User: How does this antibody Fv sit on its target, a carrier domain-containing protein from Actinomycetes?

Target: MNTTKDRLRRVLVDSLRLPRRPESIPDSGLREELGIDSVMGLEFLIWVENEFGIQIQDEDLNVELVDSLDKLAEYVDSRTAAAAG

Starting design: VH: QVQLVQSGAEVKKPGASVKVSCKGSGYTDDDYTDHWVRQAPGQRLEWIGEIKAHNGKAKYNQKFKGRVTLTVDISASTAYMELSSLRSEDTAVYYCAREFFDDDPWNTIWGQGTLVTVSS VL: DVVMTQSPLSLPVTPGEPASISCRSSQSLVGGNGFIWLNWYLQKPGQSPQLLIYGVSNRASGVPDRFSGSGSGTDFTLKISRVEAEDVGVYYCMQENRYSVTFGQGTKVEIK

The two are predicted to dock like this:
């Protein structure tokens, strides 16, 4: 089954062309673990928008949202539920 | 151990199409990318395109625009490359190469190659 | 497309001695994330290519430590610290970017 976090890991690896398996991506500390700077983080979040068909609010388009897959998955789920509702 | 086995050699006339298959074993995840690469006699390796297994999204070398179609059957672990409107300069050994992560962070395994000969 | 240029194209070697192969790209290979998808392959006689080095300097599984890769920007090098008879074949560098994959011409390594 592809959880939101599983899909986010695949998007992360694909968008940033990381030399890592999706399942090797940790749940937190991503910026330091993967060497993600602000430009990379914003690029990743744009790919997330396309993958899930959501729009991340301008005030949320920052690299801190990238640091935790739990928090990012929660954000994505809330935006997906709002769009459906 | 990951292995890729390709379909057998083909002889085609100009204007025909060829479809080469590439069946994998030893890797069950769908997080791999299959590349197709050819090598004409005495020439360098030439990238044809790639396809990501999990979403079927393909990317093509512009040189082959409109003549190549890549597909994947994830359940059979098999990739296909179809090249149409064949010309004599398409005579080459065609390889599939699977990029994936295994015990190491990265690996690429190649099939044995498929000779496609295009002649009148 | 990124053009990859190898030198030398032919490299006769004496077993036990070092060998060095150069690969130059027509444009910088540094990606947005700082990773460089520059790989080296060996195609032994009668075989399909096999991965030696990925990401400039990382040895693939099962590759002996006599193989090493280095470089940055546009200039990359594969070194074999002590050539063995089994190392004969054609060595290719390859770059992979967002748009395409391109290979060098190949360097034929053979025992002299």
């Amino acid at each position: 089954m592809n959880t939101t976090k599983d899909r986010l890991r695949r998007v992360l690896v694909d968008s940033l062309r990381l030399p890592r398996r999706p399942e090797s991506i940790p749940d937190s500390g991503l910026r330091e673990e993967l060497g993600i700077d602000s430009v990379m983080g914003l690029e990743f979040l744009i790919w997330v928008e396309n993958e899930f068909g959501i729009q991340i609010q301008d005030e949320d388009l920052n690299v801190e949202l990238v640091d935790s897959l739990d928090k990012l998955a929660e954000y994505v789920d809330s935006r997906t539920a709002a769009a459906a509702g | 151990q990951v292995q890729l086995v390709q379909s057998g050699a083909e002889v085609k006339k100009p204007g025909a199409s060829v479809k080469v298959s590439c069946k994998g074993s030893g890797y069950t995840d769908d997080d791999y990318t299959d590349h197709w690469v050819r090598q004409a006699p005495g020439q360098r390796l030439e990238w044809i395109g790639e396809i990501k297994a999990h979403n079927g999204k393909a990317k093509y070398n512009q040189k082959f625009k409109g003549r190549v179609t890549l597909t994947v059957d994830i359940s059979a672990s098999t990739a296909y490359m179809e090249l149409s409107s064949l010309r004599s300069e398409d005579t080459a050994v065609y390889y599939c190469a699977r990029e994936f992560f295994d015990d190491d962070p990265w690996n690429t395994i190649w099939g044995q190659g498929t000779l496609v000969t295009v002649s009148s | 497309d990124v053009v990859m240029t190898q030198s030398p194209l032919s490299l006769p070697v004496t077993p036990g001695e070092p060998a060095s192969i150069s690969c130059r790209s027509s444009q910088s290979l540094v990606g947005g994330n700082g990773f460089i998808w520059l790989n080296w392959y060996l195609q032994k006689p009668g075989q399909s290519p096999q991965l030696l080095i990925y990401g400039v300097s990382n040895r693939a599984s099962g590759v002996p430590d006599r193989f090493s890769g280095s470089g940055s920007g546009t200039d990359f090098t594969l070194k074999i610290s002590r050539v063995e008879a089994e190392d004969v074949g054609v060595y290719y560098c390859m770059q992979e970017n967002r748009y395409s994959v391109t290979f060098g011409q190949g360097t034929k390594v053979e025992i002299k």

Advisor: It has no reliably predicted placement. Every structure and effect on binding described here is computed, not measured. H: and L: mark the antibody's heavy and light chains, target residues have no prefix, and numbering is sequential along each chain. Each mutant is made from, and compared with, the best design so far, the incumbent.

User: What does L:N97T do in CDR-L3?

Advisor: L:N97 has no contacts that can be trusted. The mutant ranks about level with the starting design, which remains the incumbent. Its placement is just as uncertain, so there is no interface to interpret.

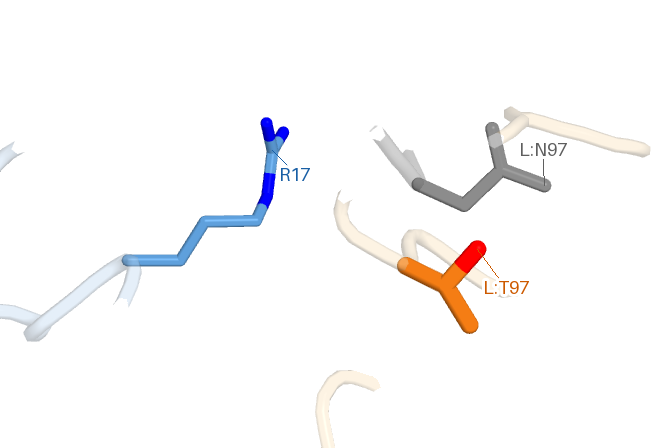
L:N97T is shown with target R17, with the old side chain in gray, the new one in orange and the target in blue. The close-ups each come from a single predicted structure, whose polar contacts are dashed; the text counts only contacts that most of the models share.

User: What about H:K52F, H:P105E and L:E96L together?

Advisor: These lie in CDR-H2, CDR-H3 and CDR-L3, with no dependable partners beforehand. The combination ranks higher and becomes the incumbent. The antibody now has a defined position: H:F52 rests against target D14 and W47, L:L96 lies against R17, and H:E105 makes no lasting contact. Replacing two charges with hydrophobic surfaces may improve packing, but this mutant cannot divide the credit among its substitutions.

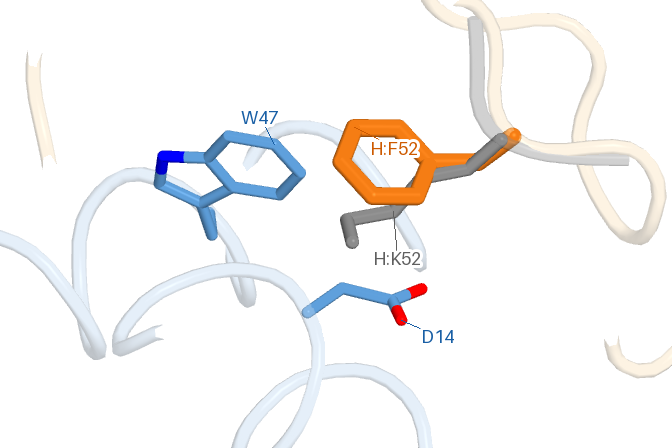
H:K52F is shown with target D14 and W47, with the old binder superimposed on the new pose.

User: How does L:W37F fare?

Advisor: In CDR-L1, L:W37 hydrogen bonds to the backbone of R17 and leans on P19. The substitution is predicted to be very harmful, and the antibody loses its defined placement. Phenylalanine is aromatic but smaller, and it lacks the indole NH, so the missing hydrogen bond is a likely cause.

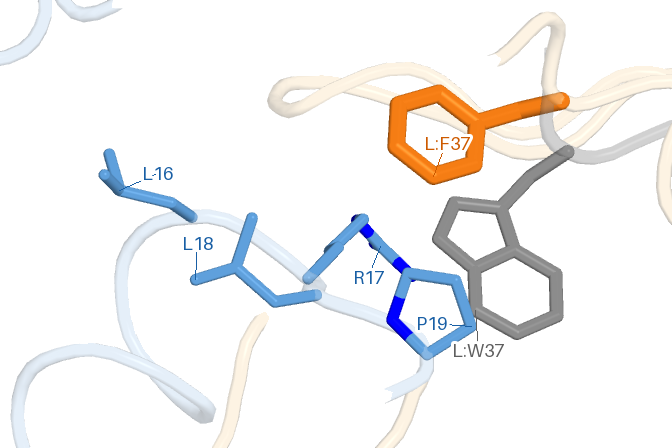
L:W37F is shown beside target L16, R17, L18 and P19.

User: And L:L96I?

Advisor: L:L96 lies against R17. With isoleucine the design ranks lower, so leucine stays. The new residue still touches R17, and the contacts alone do not explain the drop. Possibly a side chain that branches nearer the backbone fits less comfortably along the arginine.

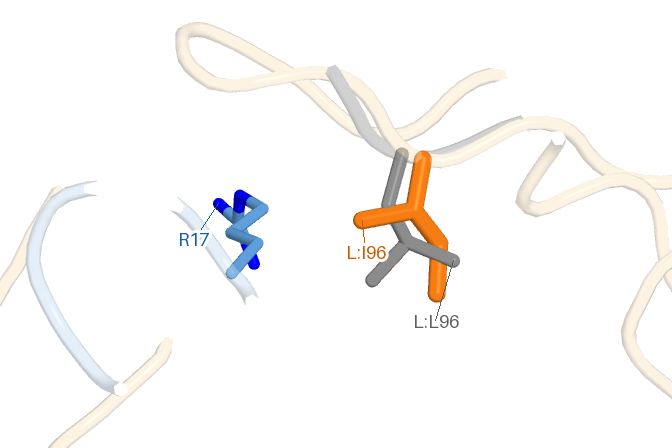
L:L96I is shown next to target R17.

User: What happens with H:F101T in CDR-H3?

Advisor: The ring of H:F101 spans P19, R20 and R21 in a target loop. This mutant ranks far lower and cannot be placed with confidence. Small, polar threonine probably cannot replace the broad surface that phenylalanine offers to the proline and the arginines.

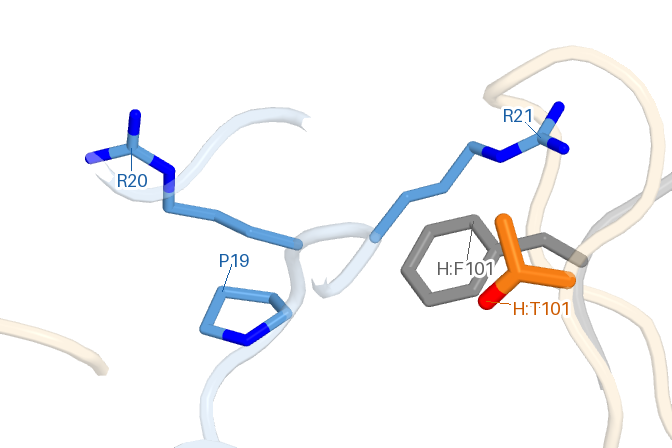
H:F101T is shown with target P19, R20 and R21.

User: What does H:E50P do?

Advisor: H:E50, in CDR-H2, forms a salt bridge with R17. Proline here is predicted to be severely harmful, leaving no reliable pose. It removes the arginine's charged partner and also constrains the antibody backbone, and either effect could be responsible.

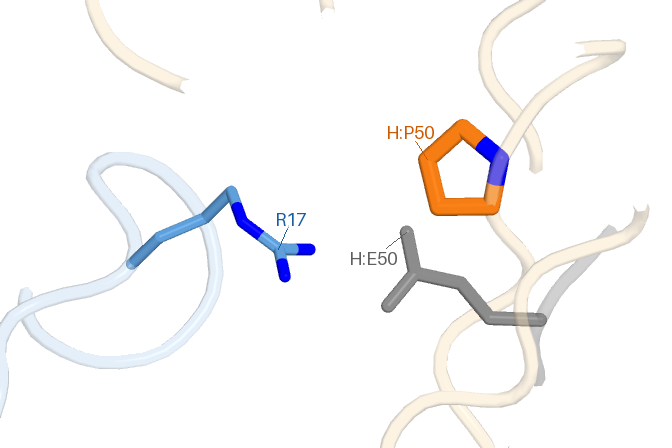
H:E50P is shown alongside target R17.

User: How about L:F35D in CDR-L1?

Advisor: L:F35 sits against P19. The mutant ranks well below the incumbent, and its position on the target becomes uncertain. Aromatic faces pair well with proline rings, and a short, charged aspartate is presumably a poor substitute.

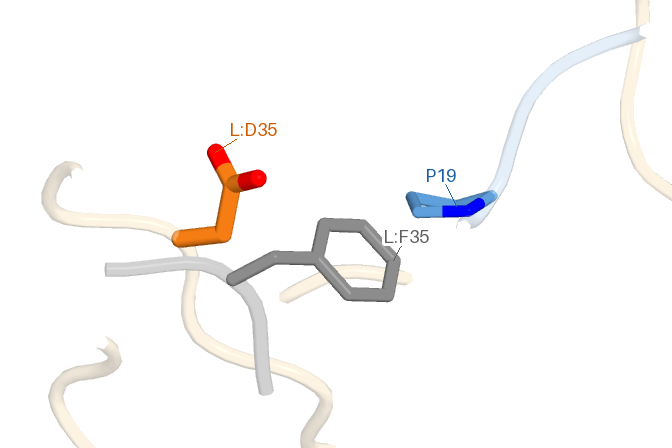
L:F35D is shown with target P19.

User: And L:F35L at the same position?

Advisor: This replaces the same ring against P19. Leucine also ranks far lower, again without a settled pose, so L:F35 is kept. Taken together, the two mutants suggest that hydrophobicity is not enough and that the ring's flat shape or reach matters.

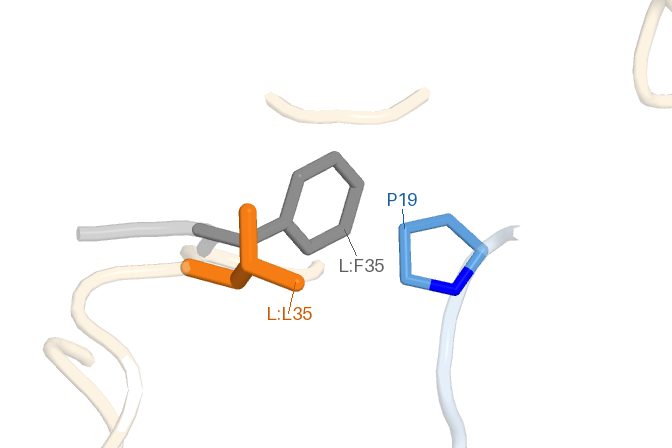
L:F35L is shown with target P19.

User: What comes of combining H:F52Y, H:D102E and L:Y99P?

Advisor: H:F52 contacts D14 and W47, H:D102 in CDR-H3 grazes R21, and L:Y99 in CDR-L3 just reaches V39 and E43. The set is predicted to be very harmful, and none of it is kept. No trustworthy pose remains. The added hydroxyl, the longer acid or a proline reshaping CDR-L3 could each contribute, and their effects cannot be separated here.

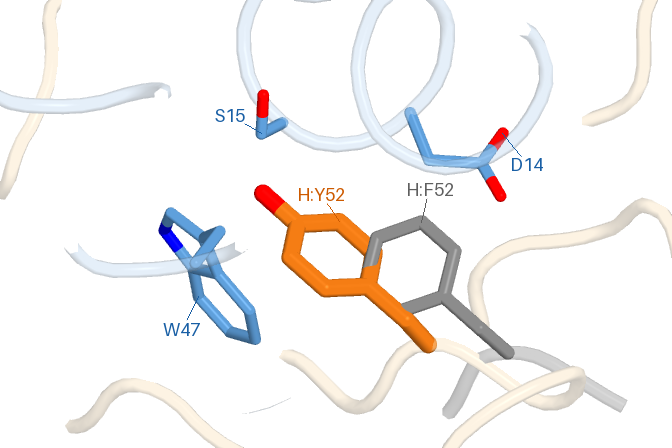
H:F52Y is shown with target D14, S15 and W47.

User: What about H:D104E?

Advisor: H:D104, in CDR-H3, makes a salt bridge with R21. Lengthening it is predicted to be harmless but brings no clear gain, so the incumbent stands. Glutamate keeps the bridge, and elsewhere H:K57 gains a hydrogen bond to the backbone of N50. A flexible arginine can apparently meet either acid.

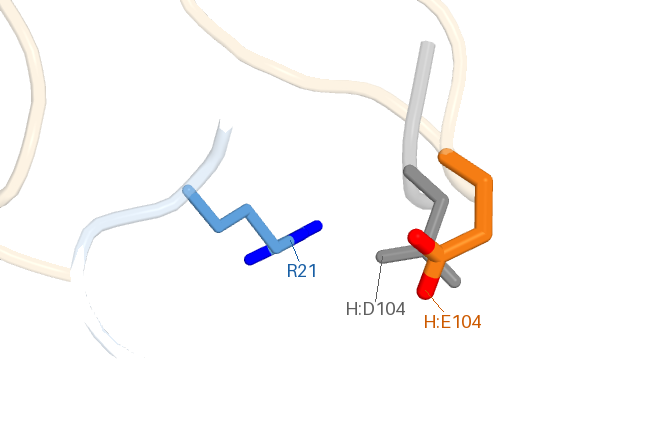
H:D104E is shown beside target R21.

User: How does H:K57F compare?

Advisor: H:K57, in CDR-H2, only brushes N50 in the incumbent. The substitution is predicted to be helpful and is carried forward. H:F57 settles against W47, N50 and E51 on a target helix, while L:R98 picks up contact with M40. The likely benefit is a hydrophobic side chain covering surface that lysine leaves largely unused.

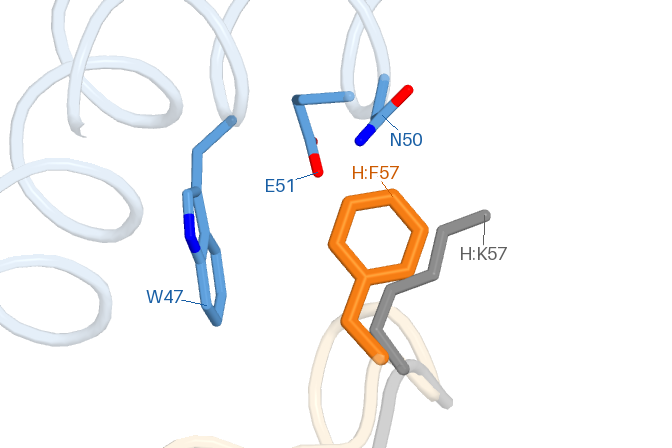
H:K57F is shown with target W47, N50 and E51.

User: What do L:N33E and L:I36T do together in CDR-L1?

Advisor: L:N33 touches target L34, while L:I36 has no consistent partner on the target. The pair ranks higher, giving a new incumbent. L:E33 lies against P19 and L34, forms a salt bridge with R20, and shares a backbone-to-backbone hydrogen bond with L34. L:T36 still has no steady partner, and the contact between L:R98 and M40 disappears. The new charge pair is a plausible explanation, though an indirect effect of threonine on the loop cannot be excluded.

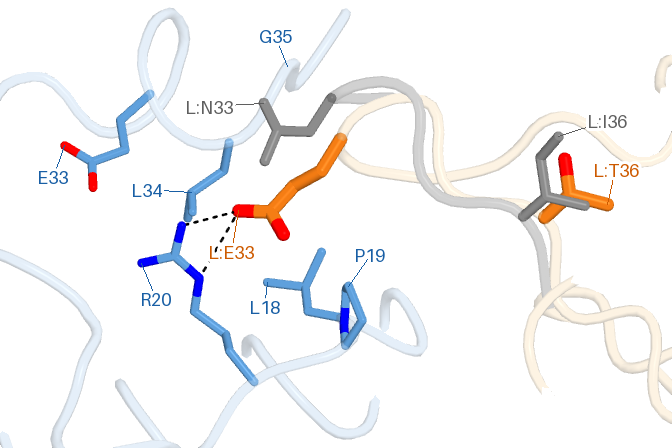
L:N33E and L:I36T are shown with target L18, P19, R20, E33, L34 and G35.

User: What happens with L:L96S?

Advisor: L:L96 still rests on R17. Serine ranks much lower, and the pose is no longer dependable. It is probably too small and polar to support the arginine's side chain. Given the isoleucine result, this position seems to need leucine's shape as well as its nonpolar bulk.

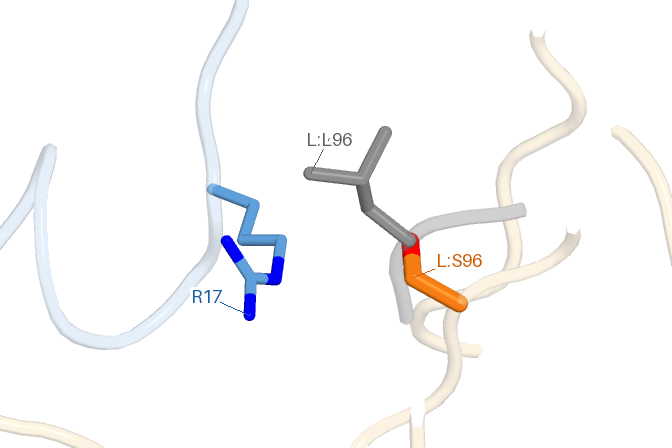
L:L96S is shown with target R17, with the mutant superimposed on the earlier design's pose.

User: And H:F57L?

Advisor: H:F57 covers W47, N50 and E51. Leucine is predicted to be harmless, ranking about the same, and the incumbent keeps phenylalanine. H:L57 reaches the same residues, and H:K59 gains a hydrogen bond to the backbone of S15. Hydrophobic packing without a ring appears sufficient here, in contrast to L:F35.

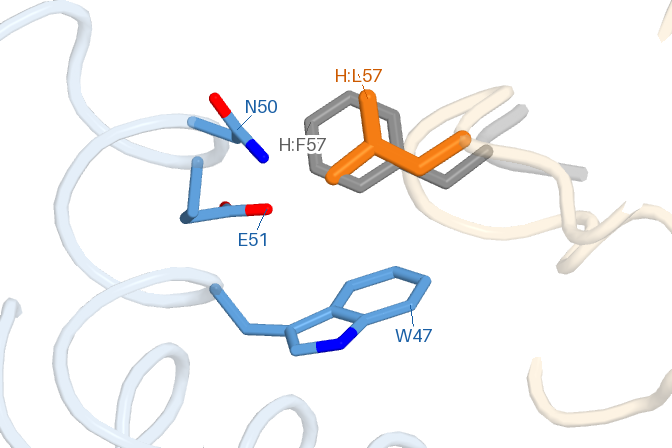
H:F57L is shown with target W47, N50 and E51.

User: What does H:F52K, a return to the starting residue, do on its own?

Advisor: H:F52 lies against both D14 and W47. The reversion ranks far lower. Lysine keeps the contact with D14 but loses W47, and a new hydrogen bond from H:H54 to R10 does not compensate. This isolates the value of phenylalanine in the incumbent, which likely comes from its packing against the tryptophan.

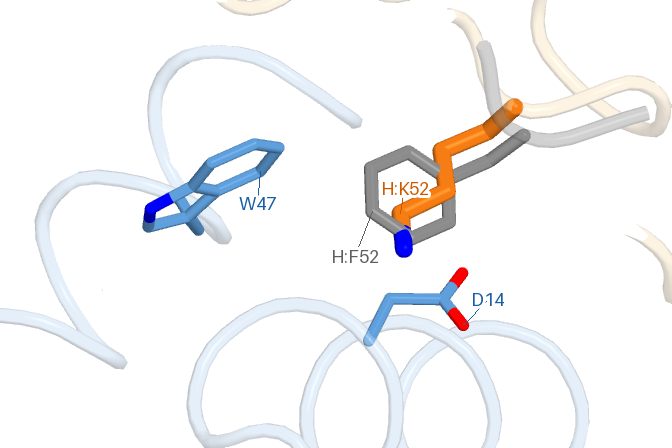
H:F52K is shown beside target D14 and W47.

User: How about H:F52Y with H:D103E?

Advisor: H:F52 has those same partners, and H:D103 in CDR-H3 only skims R21. This pair is predicted to be harmful and is not adopted. Tyrosine still meets D14 and W47, and glutamate still skims R21, so the contacts offer no clear explanation. The hydroxyl may be awkward to accommodate, but neither mutant containing H:F52Y tests it alone.

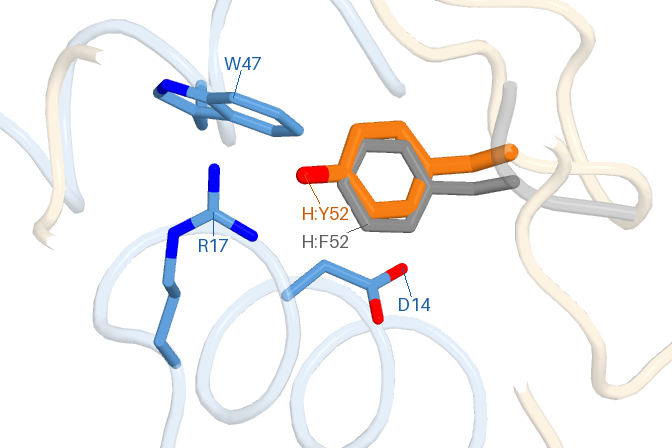
H:F52Y is shown with target D14, R17 and W47.

User: What does L:G32A do?

Advisor: L:G32, in CDR-L1, lightly touches target L18, P19, L34 and M40. Alanine ranks higher, and this mutant becomes the incumbent. Its contacts remain light but now include L16. The methyl group may fill a little space beside this hydrophobic patch or steady a flexible loop, though so small a change in contacts does not settle the reason.

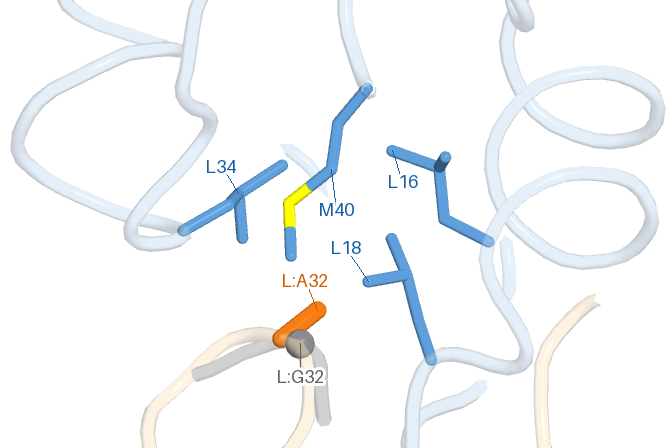
L:G32A is shown with target L16, L18, L34 and M40.

User: Which design is best overall?

Advisor: It is the one carrying H:K52F, H:K57F, H:P105E, L:G32A, L:N33E, L:I36T and L:E96L. It ranks far higher than the start and has a confidently predicted interface.

Final design: VH: QVQLVQSGAEVKKPGASVKVSCKGSGYTDDDYTDHWVRQAPGQRLEWIGEIFAHNGFAKYNQKFKGRVTLTVDISASTAYMELSSLRSEDTAVYYCAREFFDDDEWNTIWGQGTLVTVSS VL: DVVMTQSPLSLPVTPGEPASISCRSSQSLVGAEGFTWLNWYLQKPGQSPQLLIYGVSNRASGVPDRFSGSGSGTDFTLKISRVEAEDVGVYYCMQLNRYSVTFGQGTKVEIK

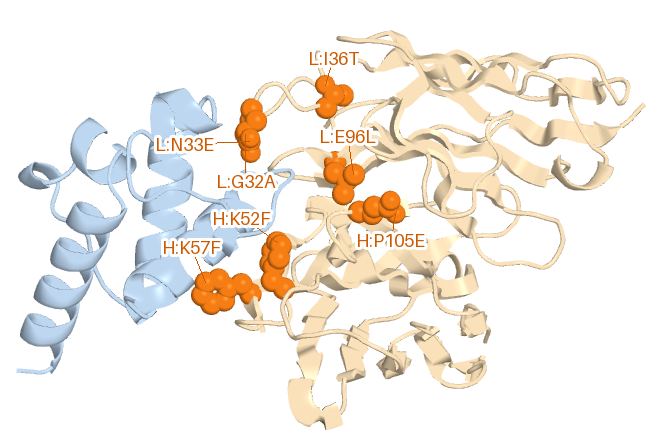
The whole final complex is shown with the target in pale blue, the binder in pale orange and the side chains that differ from the start as orange spheres.

User: What does this target want from a binder?

Advisor: The predictions favor surrounding the target loop from R17 to R21 with acids and well-fitted hydrophobic groups. R17 takes a salt bridge from H:E50, packing from L:L96 and a hydrogen bond to its backbone from L:W37. P19 is met by the aromatic rings of L:F35, L:W37 and H:F101. L:E33 pairs with R20, and H:D104, where glutamate also serves, pairs with R21. Beside this loop, L:A32 is preferred to glycine.

On the helices, the predictions favor hydrophobic cover for W47, from phenylalanine at H:52 and either phenylalanine or leucine at H:57. The final model also has salt bridges from H:D30 to R10 and from L:R98 to E43, although no mutant tests them.

The changes to avoid, by these predictions, are shrinking or removing the rings around P19, replacing H:E50 with proline, restoring lysine at H:52, and exchanging L:L96 for serine or even isoleucine.